Fitting a nanobody to a CRM domain-containing protein

How can a binder cover nonpolar side chains when charged ones lie right beside them? The site on this CRM domain-containing protein mixes leucine, isoleucine and alanine with acidic residues and an arginine, across helices and loops. Burying hydrocarbon is generally favorable, while taking water away from a charge carries a cost.

The target sequence is: MNLTTKQKQYLKGLAHDLKPVVMLGQHGLTEGVLAEIDAALNHHELIKVKVSAADRETKKLIVDAIVRETNAVQVQVMGNVLTLFRPSEEKKIHIPK

The starting nanobody is: DVQLVESGGGLVQPGGSLRLSCAASGFTFSVLGLSWFRQAPGKEREFIGAINRNGDSLYYAVSEKGRFTISRDNSKNTLYLQMNSLRPEDTAVYYCAASVIFSSNGRERRFDYWGQGTLVTVSS

Folding the sequences together gives this model.
Amino acid sequence: MNLTTKQKQYLKGLAHDLKPVVMLGQHGLTEGVLAEIDAALNHHELIKVKVSAADRETKKLIVDAIVRETNAVQVQVMGNVLTLFRPSEEKKIHIPK
Amino acid sequence: DVQLVESGGGLVQPGGSLRLSCAASGFTFSVLGLSWFRQAPGKEREFIGAINRNGDSLYYAVSEKGRFTISRDNSKNTLYLQMNSLRPEDTAVYYCAASVIFSSNGRERRFDYWGQGTLVTVSS
């Protein structure tokens, strides 16, 4: 799924006041954490995930793995917060064209 | 950027023991979940087990119960497989694999980095 720059900006606006619903702990990215992210995307479609890591390279690897495994769109990474979008079967969020 | 190199394979007699190593370079080893797989001639690649980045969670495939031990030494950037009581059916190419995802379910696609393998032959 590919979004235009305008569509990503729209989603950033919608996400502005959201709080992270999934946070990576000291054990990092596990199958359980991926399942939590998947369930949150199915329920909310637009979520924030806190991806705190010891360094920038590790953070990039984790973010890339989450995006790949969930098949979500990376809307934004700001600091340690990853914003993800994935439409569900219910298509709760409408993205303007 | 991550490179994995297995070593320690070779010819061993039935009932013998062998310790395989997987040396990692090009990235911070301590953030990786690691796994061993093997592939016997003419067979699909088989999951052996996995160890999380801290070494405090281990999982072994049921078929390897009691004979194989996985360990890691993050100070040496090395993953190990200790194999005991070897049998001819253990003859295979052994692979180490790595990911920032800790996966214990044997799904190969969870692993982003793979070594080239080391051959273990168990024969008289």

All structures here are predicted, and every verdict on binding is computed from their interfaces rather than measured. Residues are numbered sequentially along each chain, not by an antibody scheme. Each round makes one binder mutation in the parent sequence, meaning the best design so far.

Q: What happens to binding if we change Leu32 to Phe in CDR1?

A: It is predicted to improve. Leucine has no steady contact, whereas phenylalanine rests against the target's Leu61, probably because the larger ring can reach it. Nearby contacts rearrange, and binder Thr28 gains a hydrogen bond to target Asp55. Phe32 is carried forward.

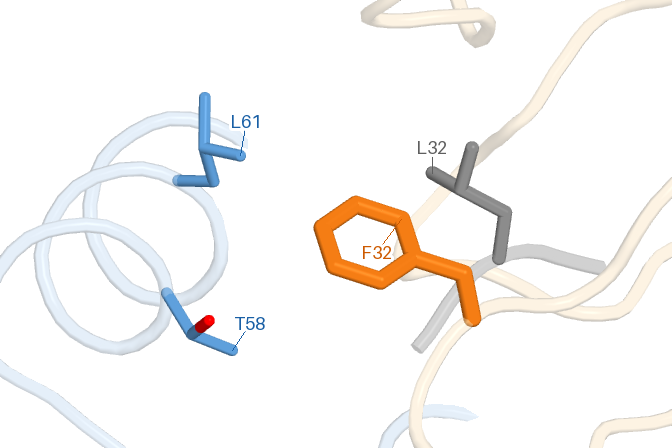
Leu32 to Phe near target Thr58 and Leu61, with the old side chain gray, the new one orange and target residues blue. Dashes in these pictures mark polar contacts in a single prediction; the text follows the consensus of the predictions, so the two can differ.

Q: Is it true that Val31 to Glu, in CDR1, would leave binding unaffected?

A: No, predicted binding drops sharply. Valine lies against the target's Ala54, but the glutamate variant cannot be placed reliably, so there are no new contacts to explain the loss. The parent sequence stands.

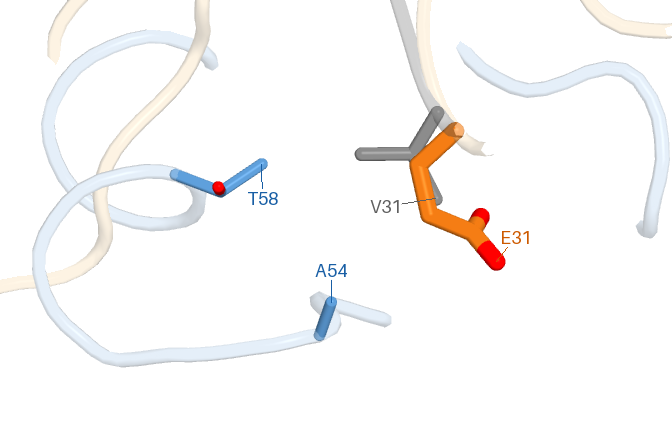
Val31 to Glu, overlaid on the parent's pose, near target Ala54 and Thr58.

Q: In which direction does Phe32 to Gln shift affinity?

A: Steeply downward, by prediction. The ring that meets the target's Leu61 is gone, and no dependable binding arrangement emerges. With leucine also inferior, this position seems to favor a large nonpolar surface. Phe32 stays.

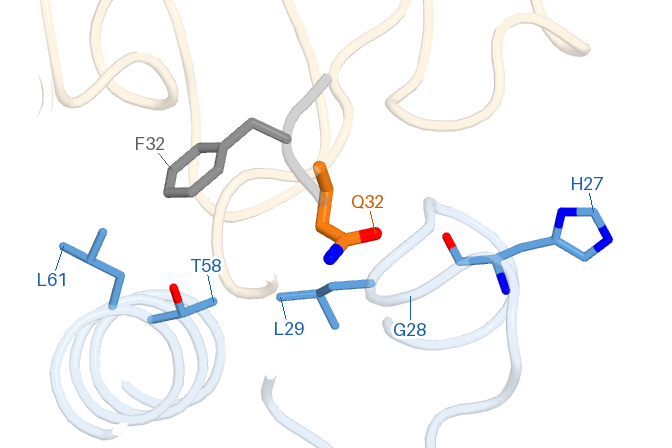
Phe32 to Gln, overlaid on the parent's pose, near target Leu29, Thr58 and Leu61.

Q: How would binding shift if CDR3 took on Arg109 to Pro?

A: It is expected to weaken greatly. Neither residue does more than graze the target, but neighboring binder Arg110 loses its salt bridges to target Glu31 and Glu69. Proline restricts the backbone and may distort the loop. It is not kept.

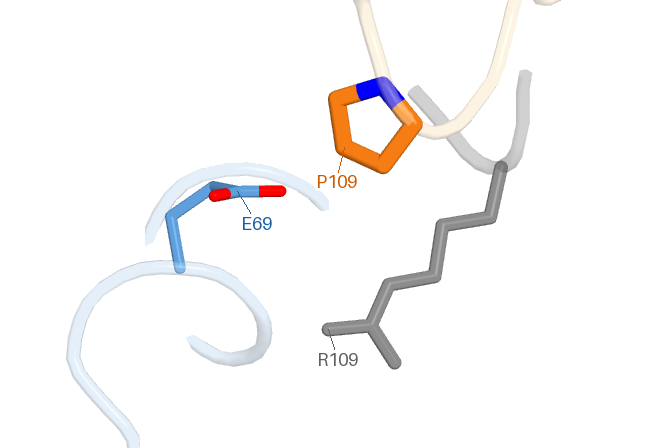
Arg109 to Pro near target Glu69.

Q: Where does Asn54 to Tyr, in CDR2, stand relative to the parent sequence?

A: About level in predicted binding. Asparagine only brushes the target's His27. Tyrosine lies against target Gln26 and His27 and hydrogen-bonds to the Gln26 backbone, yet these added contacts bring no clear benefit. Asn54 stays.

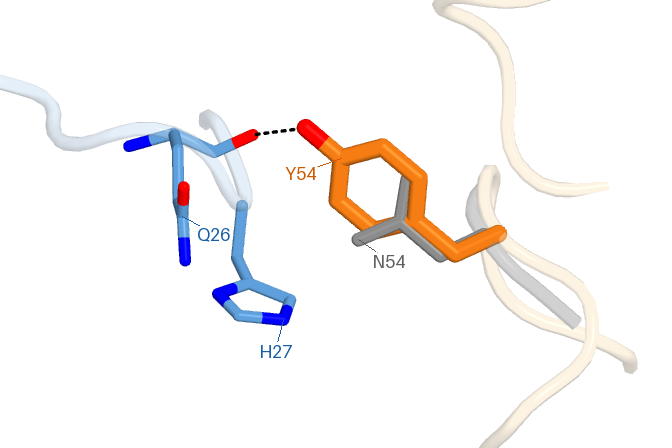
Asn54 to Tyr near target Gln26 and His27.

Q: Does Arg109 to Asp make the binder less effective?

A: No, it is predicted to bind better. Both residues make only glancing contact with the target's Arg68, and a negative charge may suit that neighbor better. Binder Arg107 also gains a salt bridge to target Glu69, although it approaches the like-charged Arg68. Asp109 joins the parent sequence.

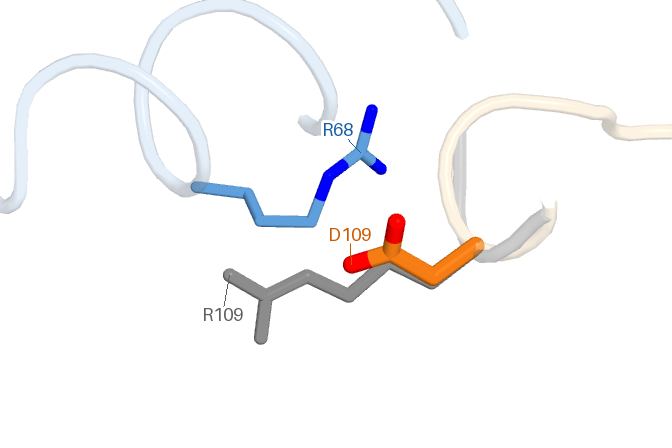
Arg109 to Asp near target Arg68.

Q: What happens to binding if we go with Arg110 to His in CDR3?

A: Predicted binding gets weaker. Arginine forms salt bridges with the target's Glu31 and Glu69, while histidine touches and hydrogen-bonds to Glu69 alone. Lost charge pairing may contribute, but the loop's other hydrogen bonds also shift, leaving the cause uncertain. Arg110 stays.

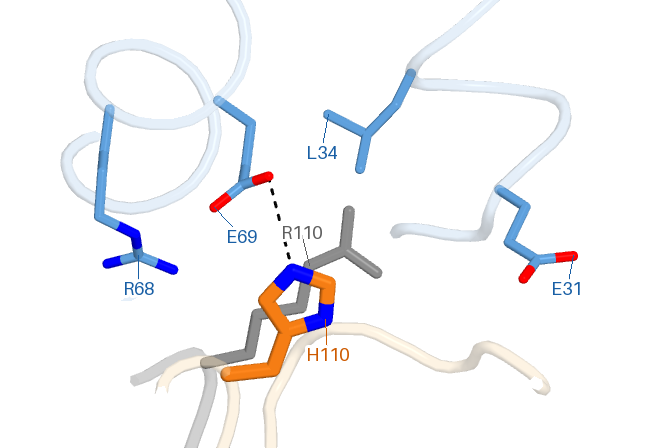
Arg110 to His near target Glu31 and Glu69.

Q: Is it true that Phe102 to Tyr, in CDR3, would leave binding unaffected?

A: Yes, computed binding is essentially unaffected. Either residue hydrogen-bonds through its backbone to the backbone of the target's Leu29, an interaction that has no need of the added hydroxyl. Phe102 is retained.

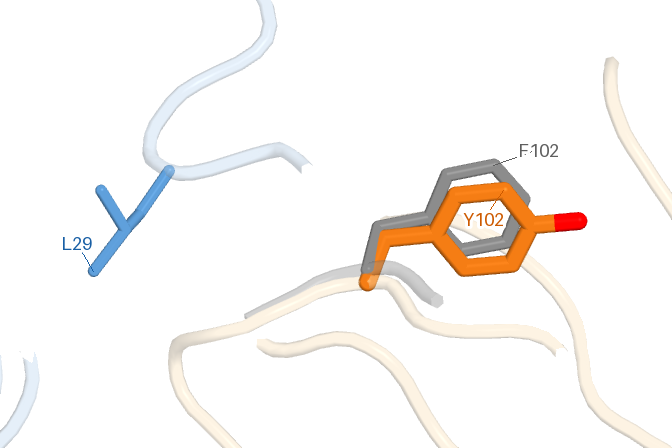
Phe102 to Tyr near target Leu29.

Q: Which way does Val100 to Leu, in CDR3, move affinity?

A: Predicted affinity falls a long way. Both side chains sit against the target's Leu61 and Ile62, but with leucine, binder Asp112 and Tyr113 lose contact with that Leu61. The longer side chain may crowd a snug fit and displace its neighbors. Val100 stays.

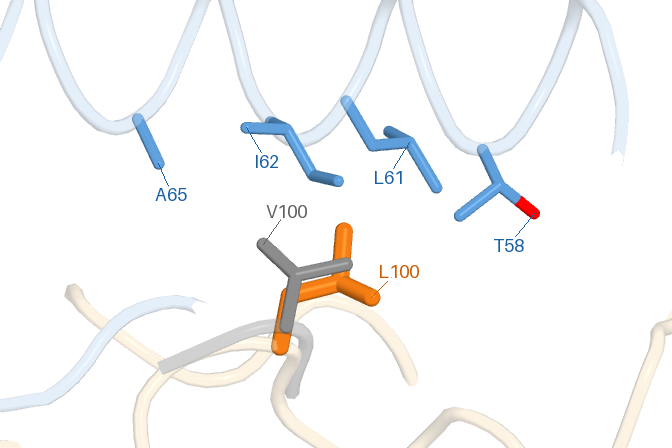
Val100 to Leu near target Leu61 and Ile62.

Q: How would binding shift if CDR3 took on Ile101 to Met?

A: It is expected to stay about the same. Isoleucine touches the target's Leu29, Leu34, Ala65 and Glu69. Methionine keeps only the two leucines, which suggests that covering them is the main job here. The parent sequence is unchanged.

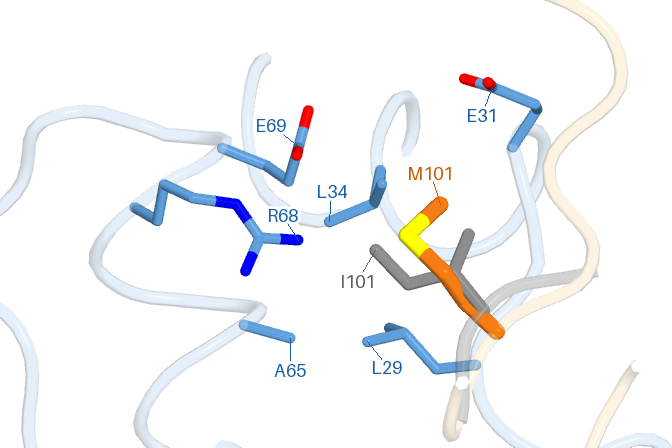
Ile101 to Met near target Leu29, Leu34, Ala65 and Glu69.

Q: Where does Ile101 to Gln stand against the parent sequence?

A: Far behind in predicted binding. Glutamine still touches the target's Leu29 and gains hydrogen bonds to its Arg68 and Glu69, but gives up its Leu34 and Ala65. Those bonds apparently cannot repay the cost of placing an amide on a nonpolar patch. Ile101 stays.

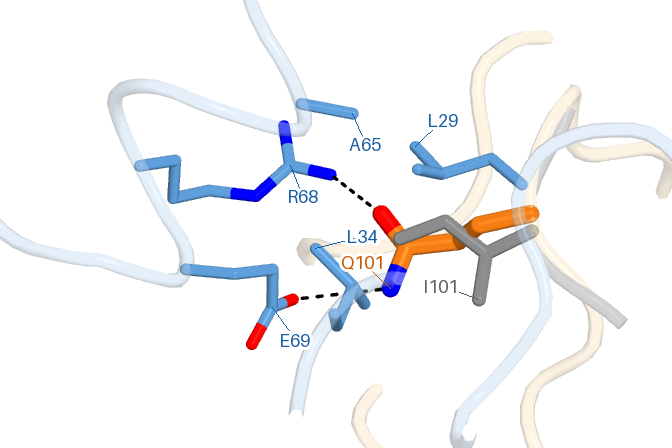
Ile101 to Gln near target Leu29, Leu34, Arg68 and Glu69.

Q: Does Val31 to Glu, made in the current parent sequence, render the binder less effective?

A: No, predicted binding improves. Valine now only skims the target's Ala54 and Thr58, whereas glutamate lies along target Ala53, Ala54 and Thr58 and hydrogen-bonds to the Ala54 backbone. Its reach and polar tip plausibly account for the gain. The parent differs from that of the earlier attempt only by Asp109, so a distant residue can reverse a prediction, though the contacts do not show how. Binder Glu31 is carried forward.

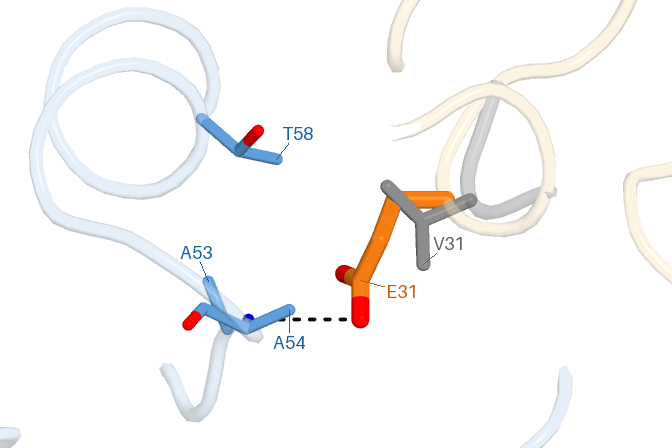
Val31 to Glu near target Ala53, Ala54 and Thr58.

Q: What happens to binding with Leu58 to Thr in CDR2?

A: Very little, according to the prediction. Neither residue makes lasting contact with the target, so the change in size and polarity probably goes unfelt. Leu58 remains.

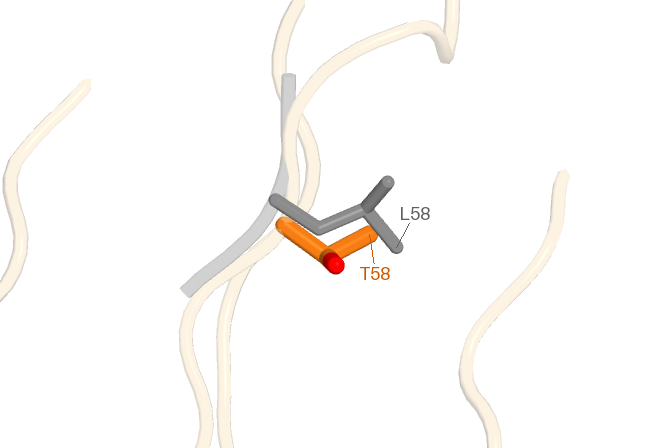
Leu58 to Thr, with no target residue close enough to draw.

Q: Is it true that Asn105 to His, in CDR3, would leave binding unaffected?

A: Yes, modelled binding hardly moves. Both residues merely graze the target's Glu31, so the ring seems to add nothing over the amide. Asn105 stays.

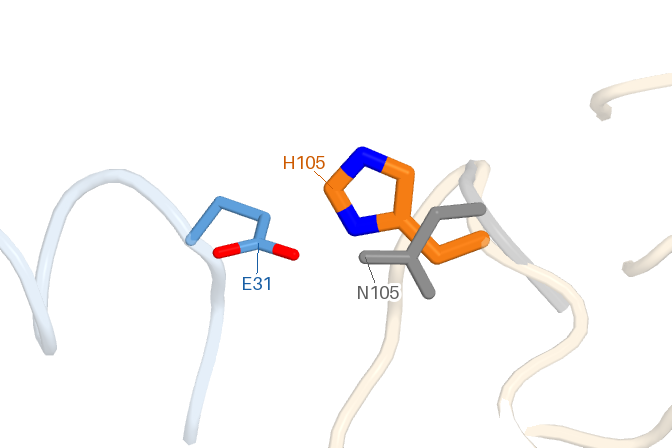
Asn105 to His near target Glu31.

Q: In which direction does Thr28 to Ala, in CDR1, shift affinity?

A: Neither; predicted affinity is roughly unchanged. The hydrogen bond to the target's Asp55 disappears, leaving only faint contacts. Water may replace that bond at little cost. Thr28 is retained.

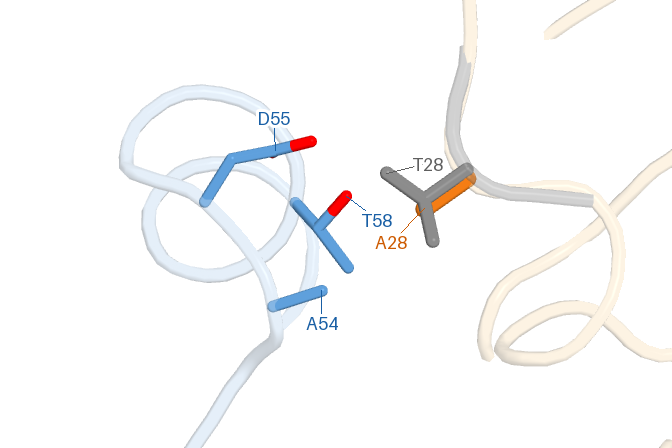
Thr28 to Ala near target Ala54, Asp55 and Thr58.

Q: How would binding shift if the binder took on Arg110 to Leu?

A: No real shift is predicted. Leucine gives up the salt bridges to the target's Glu31 and Glu69 and scarcely reaches the surface, while binder Ser104 gains hydrogen bonds to target Glu31. A positive charge therefore seems dispensable. Ser104 makes the same gains with histidine, so the contacts do not explain why leucine fares better. Arg110 stays.

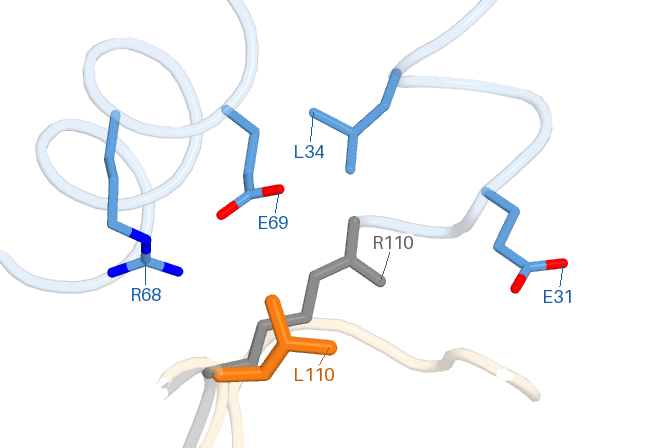
Arg110 to Leu near target Glu31, Arg68 and Glu69.

Q: Where does Arg110 to Asn stand relative to the parent sequence?

A: Far behind, as computed. The variant has no trustworthy placement to compare with arginine's salt bridges. Arginine and leucine both offer more aliphatic surface than histidine or asparagine, which might matter, but this is a tentative reading. Asparagine is not kept.

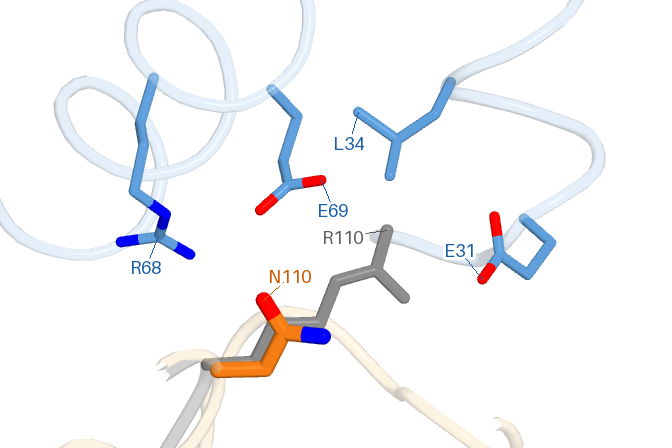
Arg110 to Asn, overlaid on the parent's pose, near target Glu31, Leu34 and Glu69.

Q: Does Ile101 to Leu make the binder less effective?

A: No, it is predicted to bind about equally well. Leucine keeps the target's Leu29, Leu34 and Glu69, trading its Ala65 for Thr30. As with methionine, nonpolar contact with both target leucines appears sufficient. Ile101 remains.

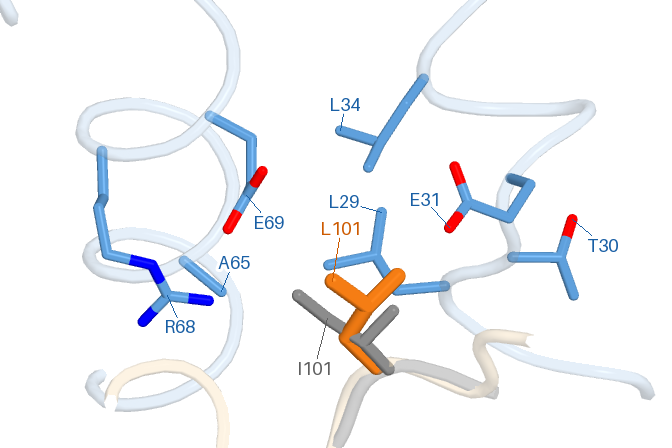
Ile101 to Leu near target Leu29, Thr30, Leu34 and Glu69.

Q: What happens to binding if we go with Asp112 to Ile in CDR3?

A: Predicted binding is roughly unchanged. Either residue leans on the target's Leu61. Isoleucine looks the better chemical partner, but binder Glu31, Phe32 and Arg53 each lose some contact, possibly cancelling any gain. Asp112 stays.

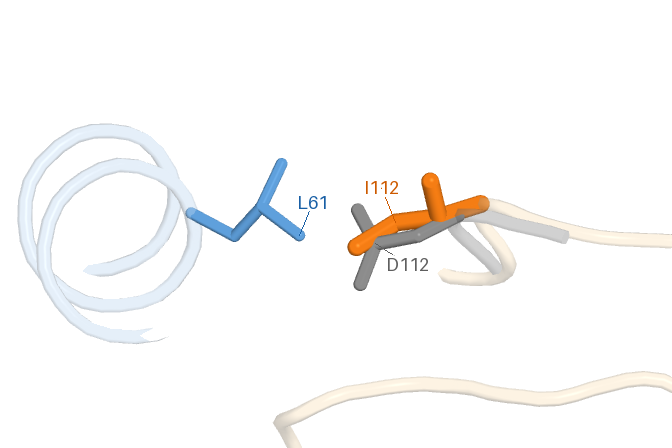
Asp112 to Ile near target Leu61.

The best design overall combines Leu32 to Phe, Arg109 to Asp and Val31 to Glu. Its interface is modelled with confidence, and its predicted binding is far better than that of the start.

Its sequence is: DVQLVESGGGLVQPGGSLRLSCAASGFTFSEFGLSWFRQAPGKEREFIGAINRNGDSLYYAVSEKGRFTISRDNSKNTLYLQMNSLRPEDTAVYYCAASVIFSSNGREDRFDYWGQGTLVTVSS

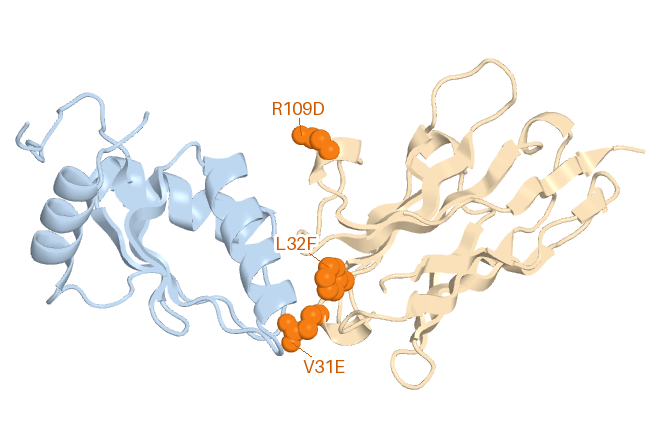
The whole final complex, with the target pale blue, the binder pale orange and side chains that differ from the start as orange spheres.

The predictions favor a binder that fits nonpolar side chains closely to this target's leucines. That means phenylalanine at binder position 32 and compact valine at 100 against target Leu61, with isoleucine, leucine or methionine at 101 covering target Leu29 and Leu34. Beside them, the backbone of binder residue 102 pairs with the target's backbone.

Around that core, they favor aspartate at binder position 109 and, with it present, glutamate at 31 reaching the backbone of target Ala54. Arginine at binder position 110 pairs with the target's glutamates, though leucine does about as well. The substitutions tried at binder positions 28, 54, 58, 102, 105 and 112 make little difference. The choices predicted to harm binding are glutamine at 32 or 101, leucine at 100, proline at 109, histidine or asparagine at 110, and glutamate at 31 while 109 is still arginine.